Changing a minibinder against a DUF2442 protein

The target was a DUF2442 domain-containing protein from Bacteroidales, possibly one domain of a longer chain. Its binding site spanned helices, strands and loops, combining nonpolar and aromatic side chains with several acidic ones and an arginine.

Target sequence: MDDILTIKSASYVGDYSIVAEFSNGETRLLDFSELVTSGRCMLKMLADKEYFRHFTLDPFTIDWNNEIGFEPEYLYAMSKPLPKYYADNVKHDMVAEEVHRG

Starting 90-residue minibinder: SNERFAIFYMFIARIKRRKKSVRRAVRRALKELLKEADSFTSEELAVRLIQILLDNGIYLKNIEHFIEDLKEYSREEFKKGLELMIRSIQ

Folding the sequences together gives this model.
Amino acid sequence: MDDILTIKSASYVGDYSIVAEFSNGETRLLDFSELVTSGRCMLKMLADKEYFRHFTLDPFTIDWNNEIGFEPEYLYAMSKPLPKYYADNVKHDMVAEEVHRG
Amino acid sequence: SNERFAIFYMFIARIKRRKKSVRRAVRRALKELLKEADSFTSEELAVRLIQILLDNGIYLKNIEHFIEDLKEYSREEFKKGLELMIRSIQ
């Protein structure tokens, strides 16, 4: 069964967290705190929250400045269930996305 | 565990966007590198991995930063990272 996972939307929600909707219908929390504190040279740039907030999105990546990028299966595997308090903010953003795509 | 191999997942993301022919060529070269891995230090493995990617048109910024991060893996961890890439880019 071909089941290619893609990213439909993503929004910065504070700290080192992004809320993303995946093509499987799930909305997940992407918490990058462990990556940010990893000490790796390639990942140190994520510690700057202005850099972190300015990611780009397409169905196949969340990417920062063509330097750091991750694909949907990795993002989904590292993701967490969406806490209730983020769900209210995501509903607002998802309504805007549906109108734009509609 | 996902943090430990994040650098390899960054490579996977760039390879998976490519045509099937490119992904197959990279996967084949990675399998050959994995077979020879015990002959190399982690730094030598890092350089060879980067060369495989560049030879196949995979764009990378900050190559020195990638090498600095990759050489910190033990050989056994590097081999696991290569196996992860091979499995993921089919």

All structures and binding effects here were predicted by a model, and none was measured in an experiment.

In the starting design, the binder's opening loop and first helix ran past target Leu35, Tyr74, Phe70 and Asp63, while its fourth helix lay against target Arg40, Cys41 and Met42. In each round, a script made changes to the baseline, the best design so far. Only a variant that ranked better replaced it.

1. A6K+Y9F+R14E altered the binder's first helix. Ala6 had grazed a nonpolar target patch of Leu35, Leu43, Phe70 and Tyr74, and Tyr9 had rested on target Tyr74. Arg14 had formed a salt bridge with target Asp63 and hydrogen bonds with Asn66. The variant ranked far worse and could not be placed reliably on the target. Putting glutamate beside an aspartate may have caused repulsion, but the three effects could not be separated.

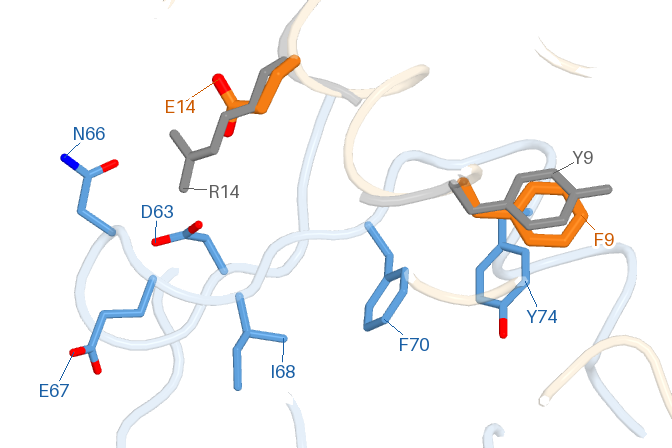
R14E and Y9F overlaid on the baseline pose, with old side chains in gray, new ones in orange, and target residues including Asp63, Asn66 and Tyr74 in blue. The close-ups each come from a single predicted structure, whose polar contacts are dashed; only those that persist from model to model count as bonds in the text.

2. A6S added a hydroxyl to binder Ala6, beside that nonpolar patch. Predicted binding was essentially unchanged, and the baseline stayed. Serine brushed the same residues plus target Arg40, while a few polar contacts shifted elsewhere. It was probably small enough to fit.

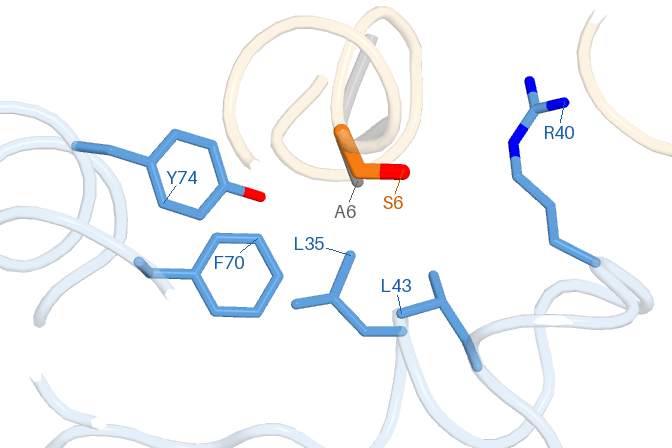
A6S among target Leu35, Arg40, Leu43, Phe70 and Tyr74.

3. I7W replaced a first-helix isoleucine that had nestled against target Arg40 and Met42. The change was predicted to impair binding severely. No dependable pose emerged, perhaps because tryptophan's rigid rings needed more room than the site offered.

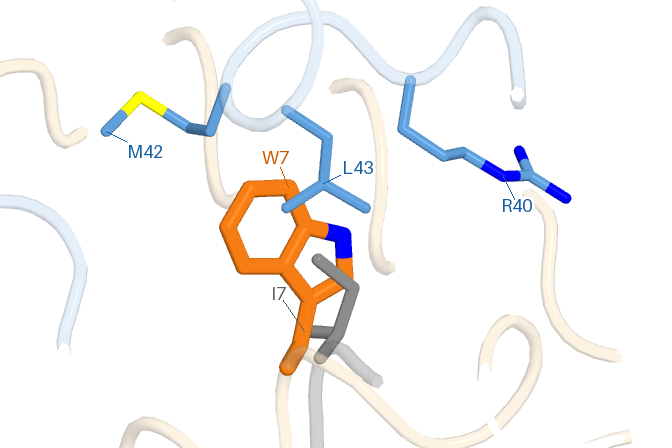
I7W beside target Arg40, Met42 and Leu43.

4. Y9K+I12F+A13R changed the same helix, where Tyr9 had met target Tyr74, Ile12 had skimmed target Glu71, and Ala13 had sat against target Phe70 and Glu71. This combination ranked far worse, leaving the bound arrangement uncertain. Lost aromatic packing or crowding by the larger residues could have contributed.

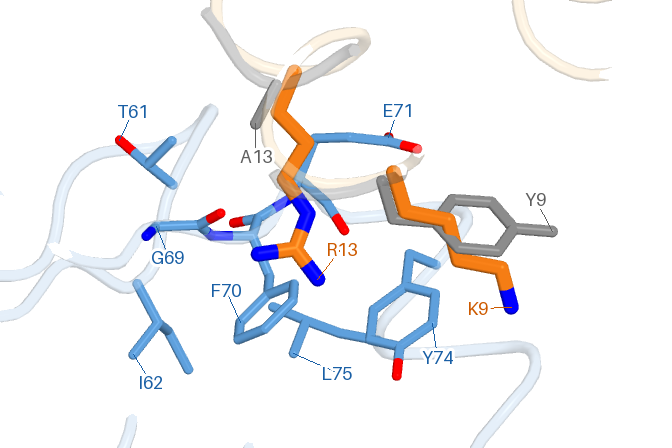
A13R and Y9K overlaid on the baseline pose near target Phe70, Glu71 and Tyr74.

5. H65F swapped a fourth-helix histidine that had lain against target Cys41 and Met42. The variant was predicted to bind worse. Phenylalanine kept both contacts, although elsewhere binder Arg17 lost its hydrogen bond to target Thr61. The local contacts did not explain the decline.

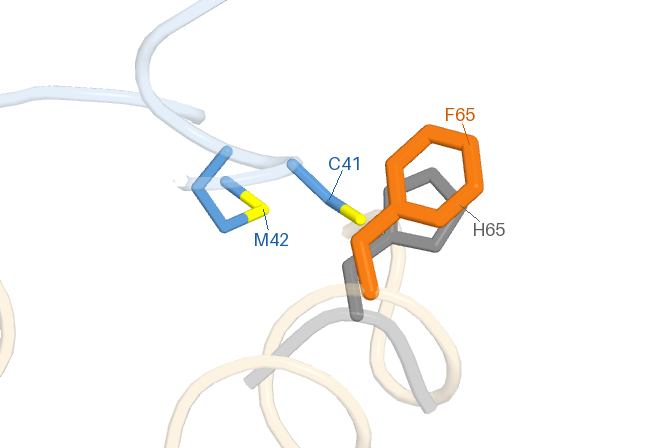
H65F next to target Cys41 and Met42.

6. Y73R changed a binder loop tyrosine that had leaned on target Arg40. It ranked far worse, and the model found no convincing complex. Replacing an aromatic ring with a positive charge may have turned a favorable contact with the arginine into repulsion.

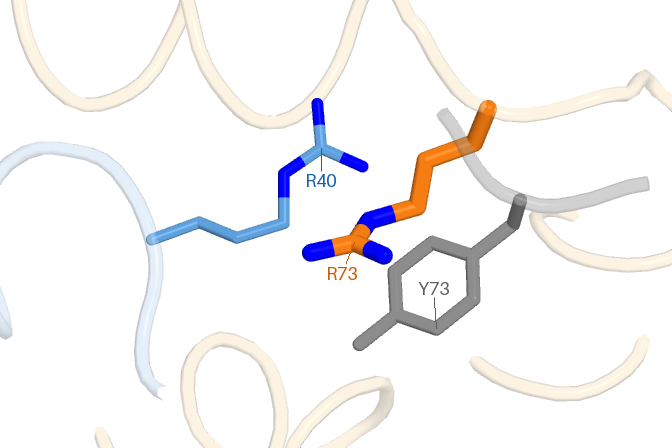
Y73R with target Arg40.

7. I12Y replaced the first-helix isoleucine that had only just reached target Glu71. Predicted binding was much worse, with no trustworthy pose to inspect. So slight an original contact explained little, though a large ring may have been hard to accommodate.

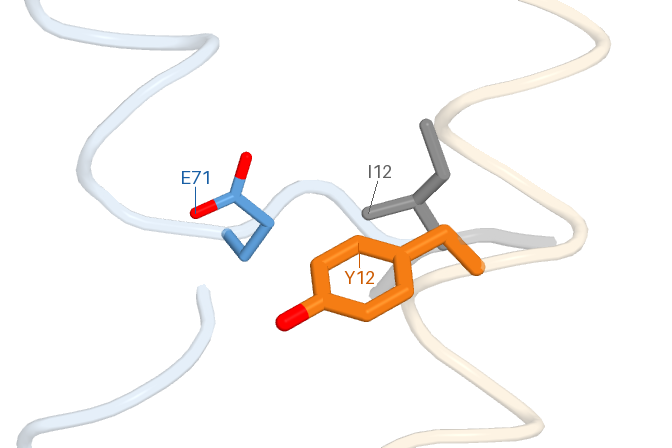
I12Y near target Glu71.

8. E3V changed an opening-loop glutamate that had rested against target Glu34 and Leu35. The variant ranked better and became the baseline. Valine kept both contacts, while binder Arg4 and Ile7 loosened their hold on target Arg40. The likely benefit was removing a negative charge beside the target's glutamate while offering its leucine a nonpolar partner.

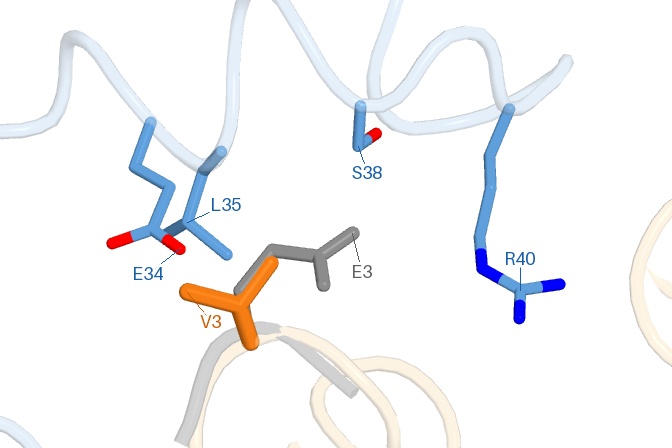
E3V beside target Glu34, Leu35, Ser38 and Arg40.

9. R28K altered a second-helix arginine that had made no lasting contact with the target. The ranking hardly moved, so the change was dropped. Lysine also stayed clear of the interface, and keeping the charge presumably left little to distinguish the designs.

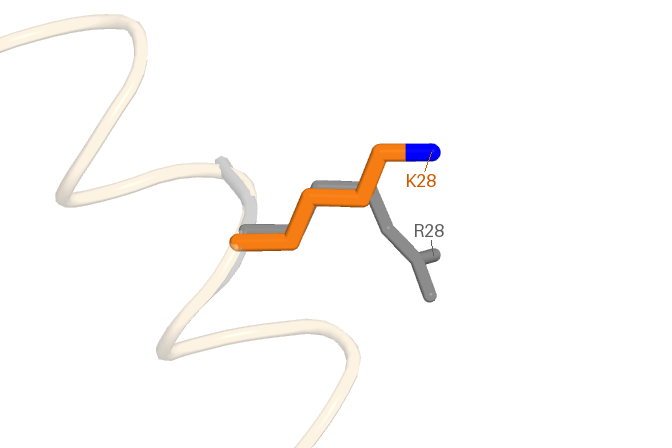
R28K, with no target residue near enough to show.

10. N2Q+A13L+Y73Q spanned two binder loops and the first helix. Asn2 had contacted target Tyr74, Ala13 had adjoined target Phe70 and Glu71, and Tyr73 had touched target Arg40. Together, the changes were predicted to impair binding greatly, and the pose became unreliable. Leucine may have crowded the space that held alanine, though either glutamine could also have mattered.

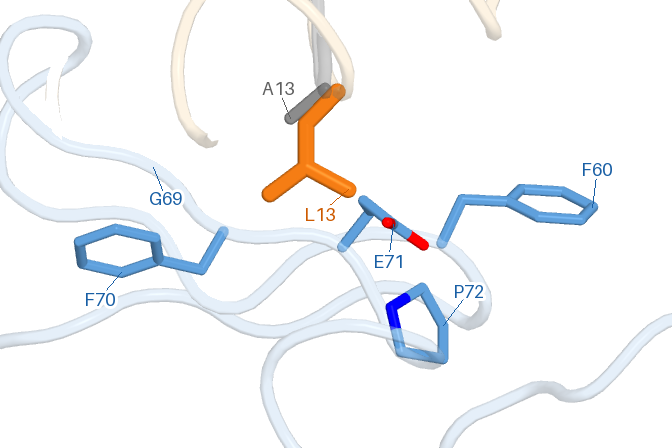
A13L overlaid on the baseline pose near target Phe60, Phe70 and Glu71.

11. A6R replaced the first-helix alanine facing target Leu35, Leu43, Phe70 and Tyr74. It ranked far worse. The model could not settle on a placement, plausibly because a long, charged side chain did not suit that nonpolar space.

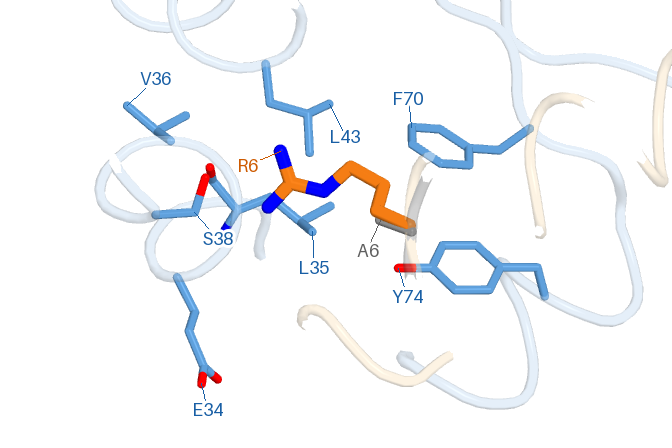
A6R overlaid on the baseline pose among target Leu35, Leu43, Phe70 and Tyr74.

12. I12V removed one carbon from binder Ile12, which had lightly touched target Glu71. This was predicted to improve binding, and it joined E3V in the baseline. Valine made the same glancing contact, and binder Ile7 regained its packing against target Arg40. The smaller side chain may have helped indirectly by letting the helix settle.

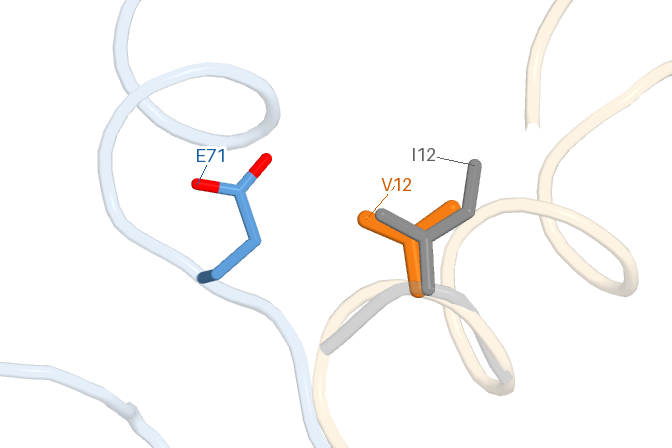
I12V near target Glu71.

13. K61V replaced a binder loop lysine that had hydrogen-bonded to the backbone of target Asn65 and lain along Asn66 and Glu67. The variant ranked far worse. Valine retained only the contact with target Glu67, suggesting that lysine's reach and charged tip both suited this polar stretch.

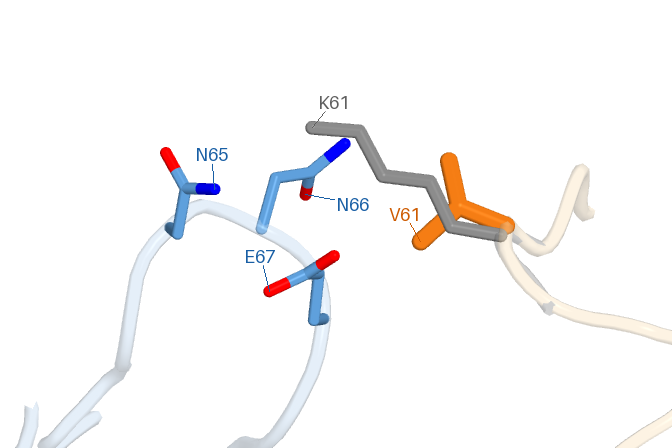
K61V beside target Asn65, Asn66 and Glu67.

14. N2M+R4K+R17K changed the opening loop and first helix. Binder Asn2 had touched target Tyr74 and Met78, with hydrogen bonds to Tyr74 and Ala77. Binder Arg4 had grazed target Arg40, and Arg17 had formed a salt bridge with target Asp58 and a hydrogen bond with Thr61. The variant was predicted to bind better, and all three changes were carried forward. Met2 kept the backbone hydrogen bond to target Tyr74 and lay against Tyr74, Ala77 and Met78. Lys4 made a backbone hydrogen bond to target Arg40, and Lys17 preserved its predecessor's contacts. Nonpolar packing and the restored hydrogen bond may have helped, but no change was tested alone.

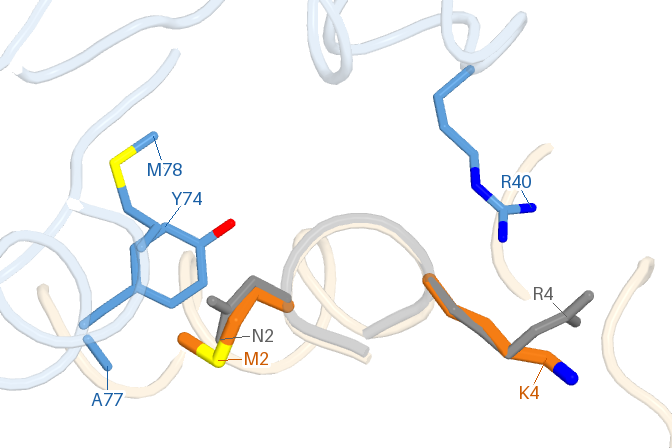
N2M and R4K with target Arg40, Tyr74, Ala77 and Met78.

15. V3H+K4W+K17Q involved the same region. Val3 had touched target Glu34 and Leu35, Lys4 had bonded to target Arg40, and Lys17 had engaged target Asp58 and Thr61. The combination ranked worse. His3 additionally reached target Met78, and Trp4 traded the hydrogen bond for packing. Gln17 lost both the salt bridge and the hydrogen bond, while Met2 lost its bond to target Tyr74. Collectively, the polar losses probably outweighed the added packing.

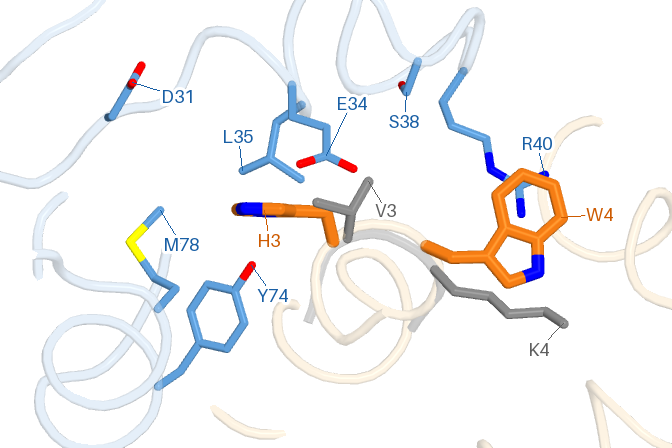
V3H and K4W near target Glu34, Leu35, Arg40 and Met78.

16. D69N neutralized a fourth-helix aspartate that had sat against target Arg40 and Cys41 and hydrogen-bonded to the backbone of Cys41 and Met42. Predicted binding was far worse. Asparagine kept only the bond to target Cys41. Binder Ile7 and Met10 also lost their packing with target Met42, and binder Arg14 lost its salt bridge, though Glu72 gained one with target Arg40. The carboxylate, able to accept hydrogen bonds on both oxygens, seemed to anchor the wider interface.

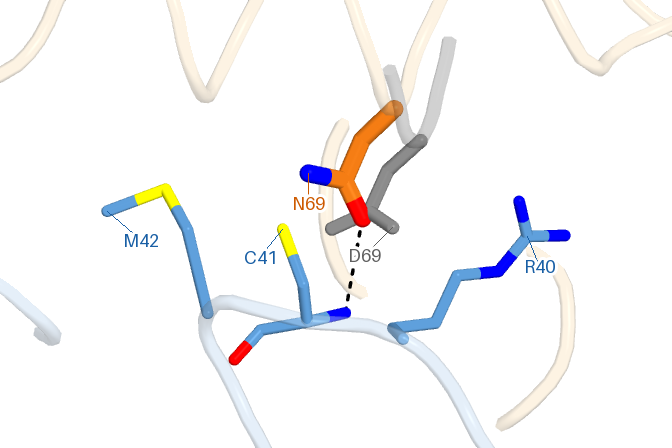
D69N beside target Arg40, Cys41 and Met42.

17. A6Q lengthened the first-helix alanine that had skimmed target Leu35, Leu43, Phe70 and Tyr74. It ranked far worse. Glutamine pressed against that patch and hydrogen-bonded to target Arg40, but binder Met2, Met10 and Lys16 lost packing with target Met78, Phe70 and Glu71, respectively. The longer side chain may have wedged the surfaces apart.

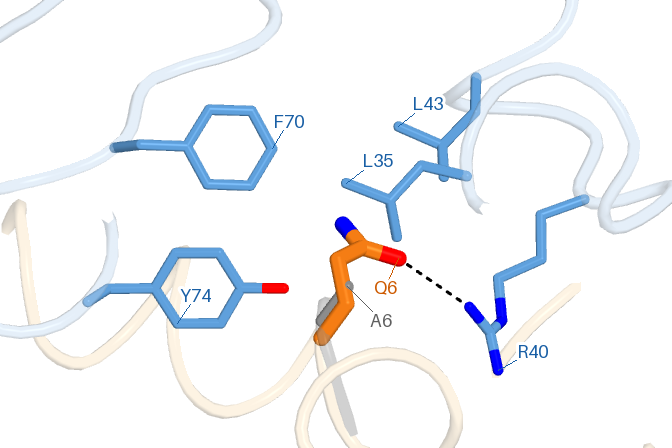
A6Q among target Leu35, Arg40, Leu43, Phe70 and Tyr74.

18. N62M replaced a binder loop asparagine that had touched target Met42 and hydrogen-bonded to Glu67. The variant ranked about level with the baseline and was not kept. Methionine lay against target Met42, Met45 and Glu67, and binder Arg14 gained a hydrogen bond to target Asn66. These gains may simply have offset the lost bond.

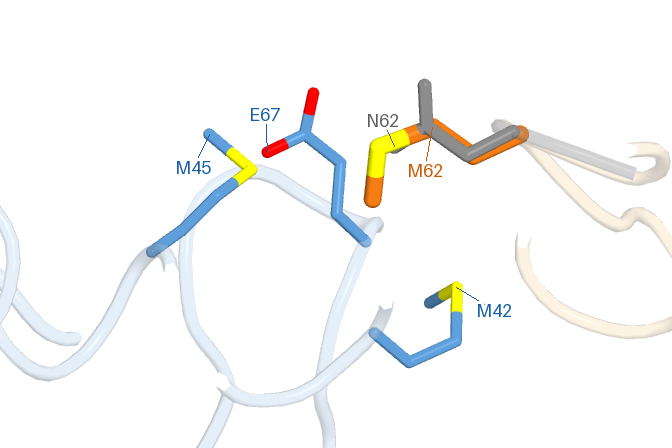
N62M with target Met42, Met45 and Glu67.

The best design overall carried N2M+E3V+R4K+I12V+R17K. It ranked far better than the starting design, and its interface was predicted with confidence.

Final sequence: SMVKFAIFYMFVARIKKRKKSVRRAVRRALKELLKEADSFTSEELAVRLIQILLDNGIYLKNIEHFIEDLKEYSREEFKKGLELMIRSIQ

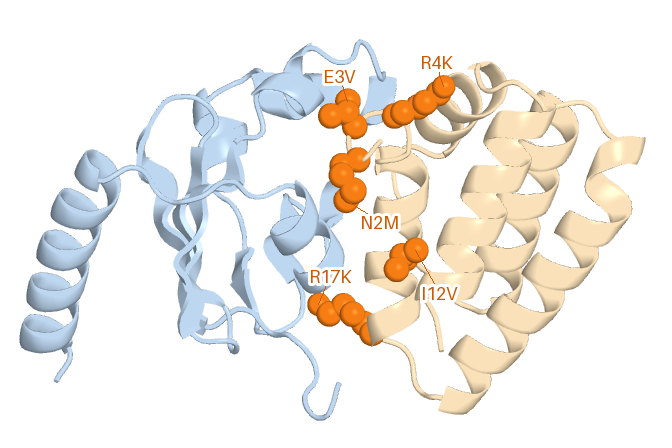
The whole final complex, with the target in pale blue, the binder in pale orange, and side chains that differ from the start as orange spheres.

Against this target, the predictions favored a close nonpolar fit along the binder's opening loop and first helix. Met2 and Val3 covered the area around target Tyr74, Met78 and Leu35, although only valine's benefit was isolated. Binder Ile7, Tyr9, Met10 and Ala13 continued the packing across target Met42, Phe70 and Tyr74. Small residues were preferred at binder position 6, where alanine and serine both fitted, and at position 12, where valine did best.

The predictions also favored specific partners around that surface. Binder Asp69 held the backbone of target Cys41 and Met42, with binder His65 preferred to phenylalanine alongside it. Binder Lys61 reached target Asn65 through Glu67, and binder Tyr73 offered a ring to target Arg40. Positive side chains at binder positions 14, 16 and 17 paired with target Asp63, Glu71 and Asp58, respectively.

The predictions argued against extra bulk at binder positions 6, 7 and 12, like charges facing each other, and removal of the charged groups at positions 61 and 69. Added contacts were not enough when they came at the expense of those already holding the modelled interface together.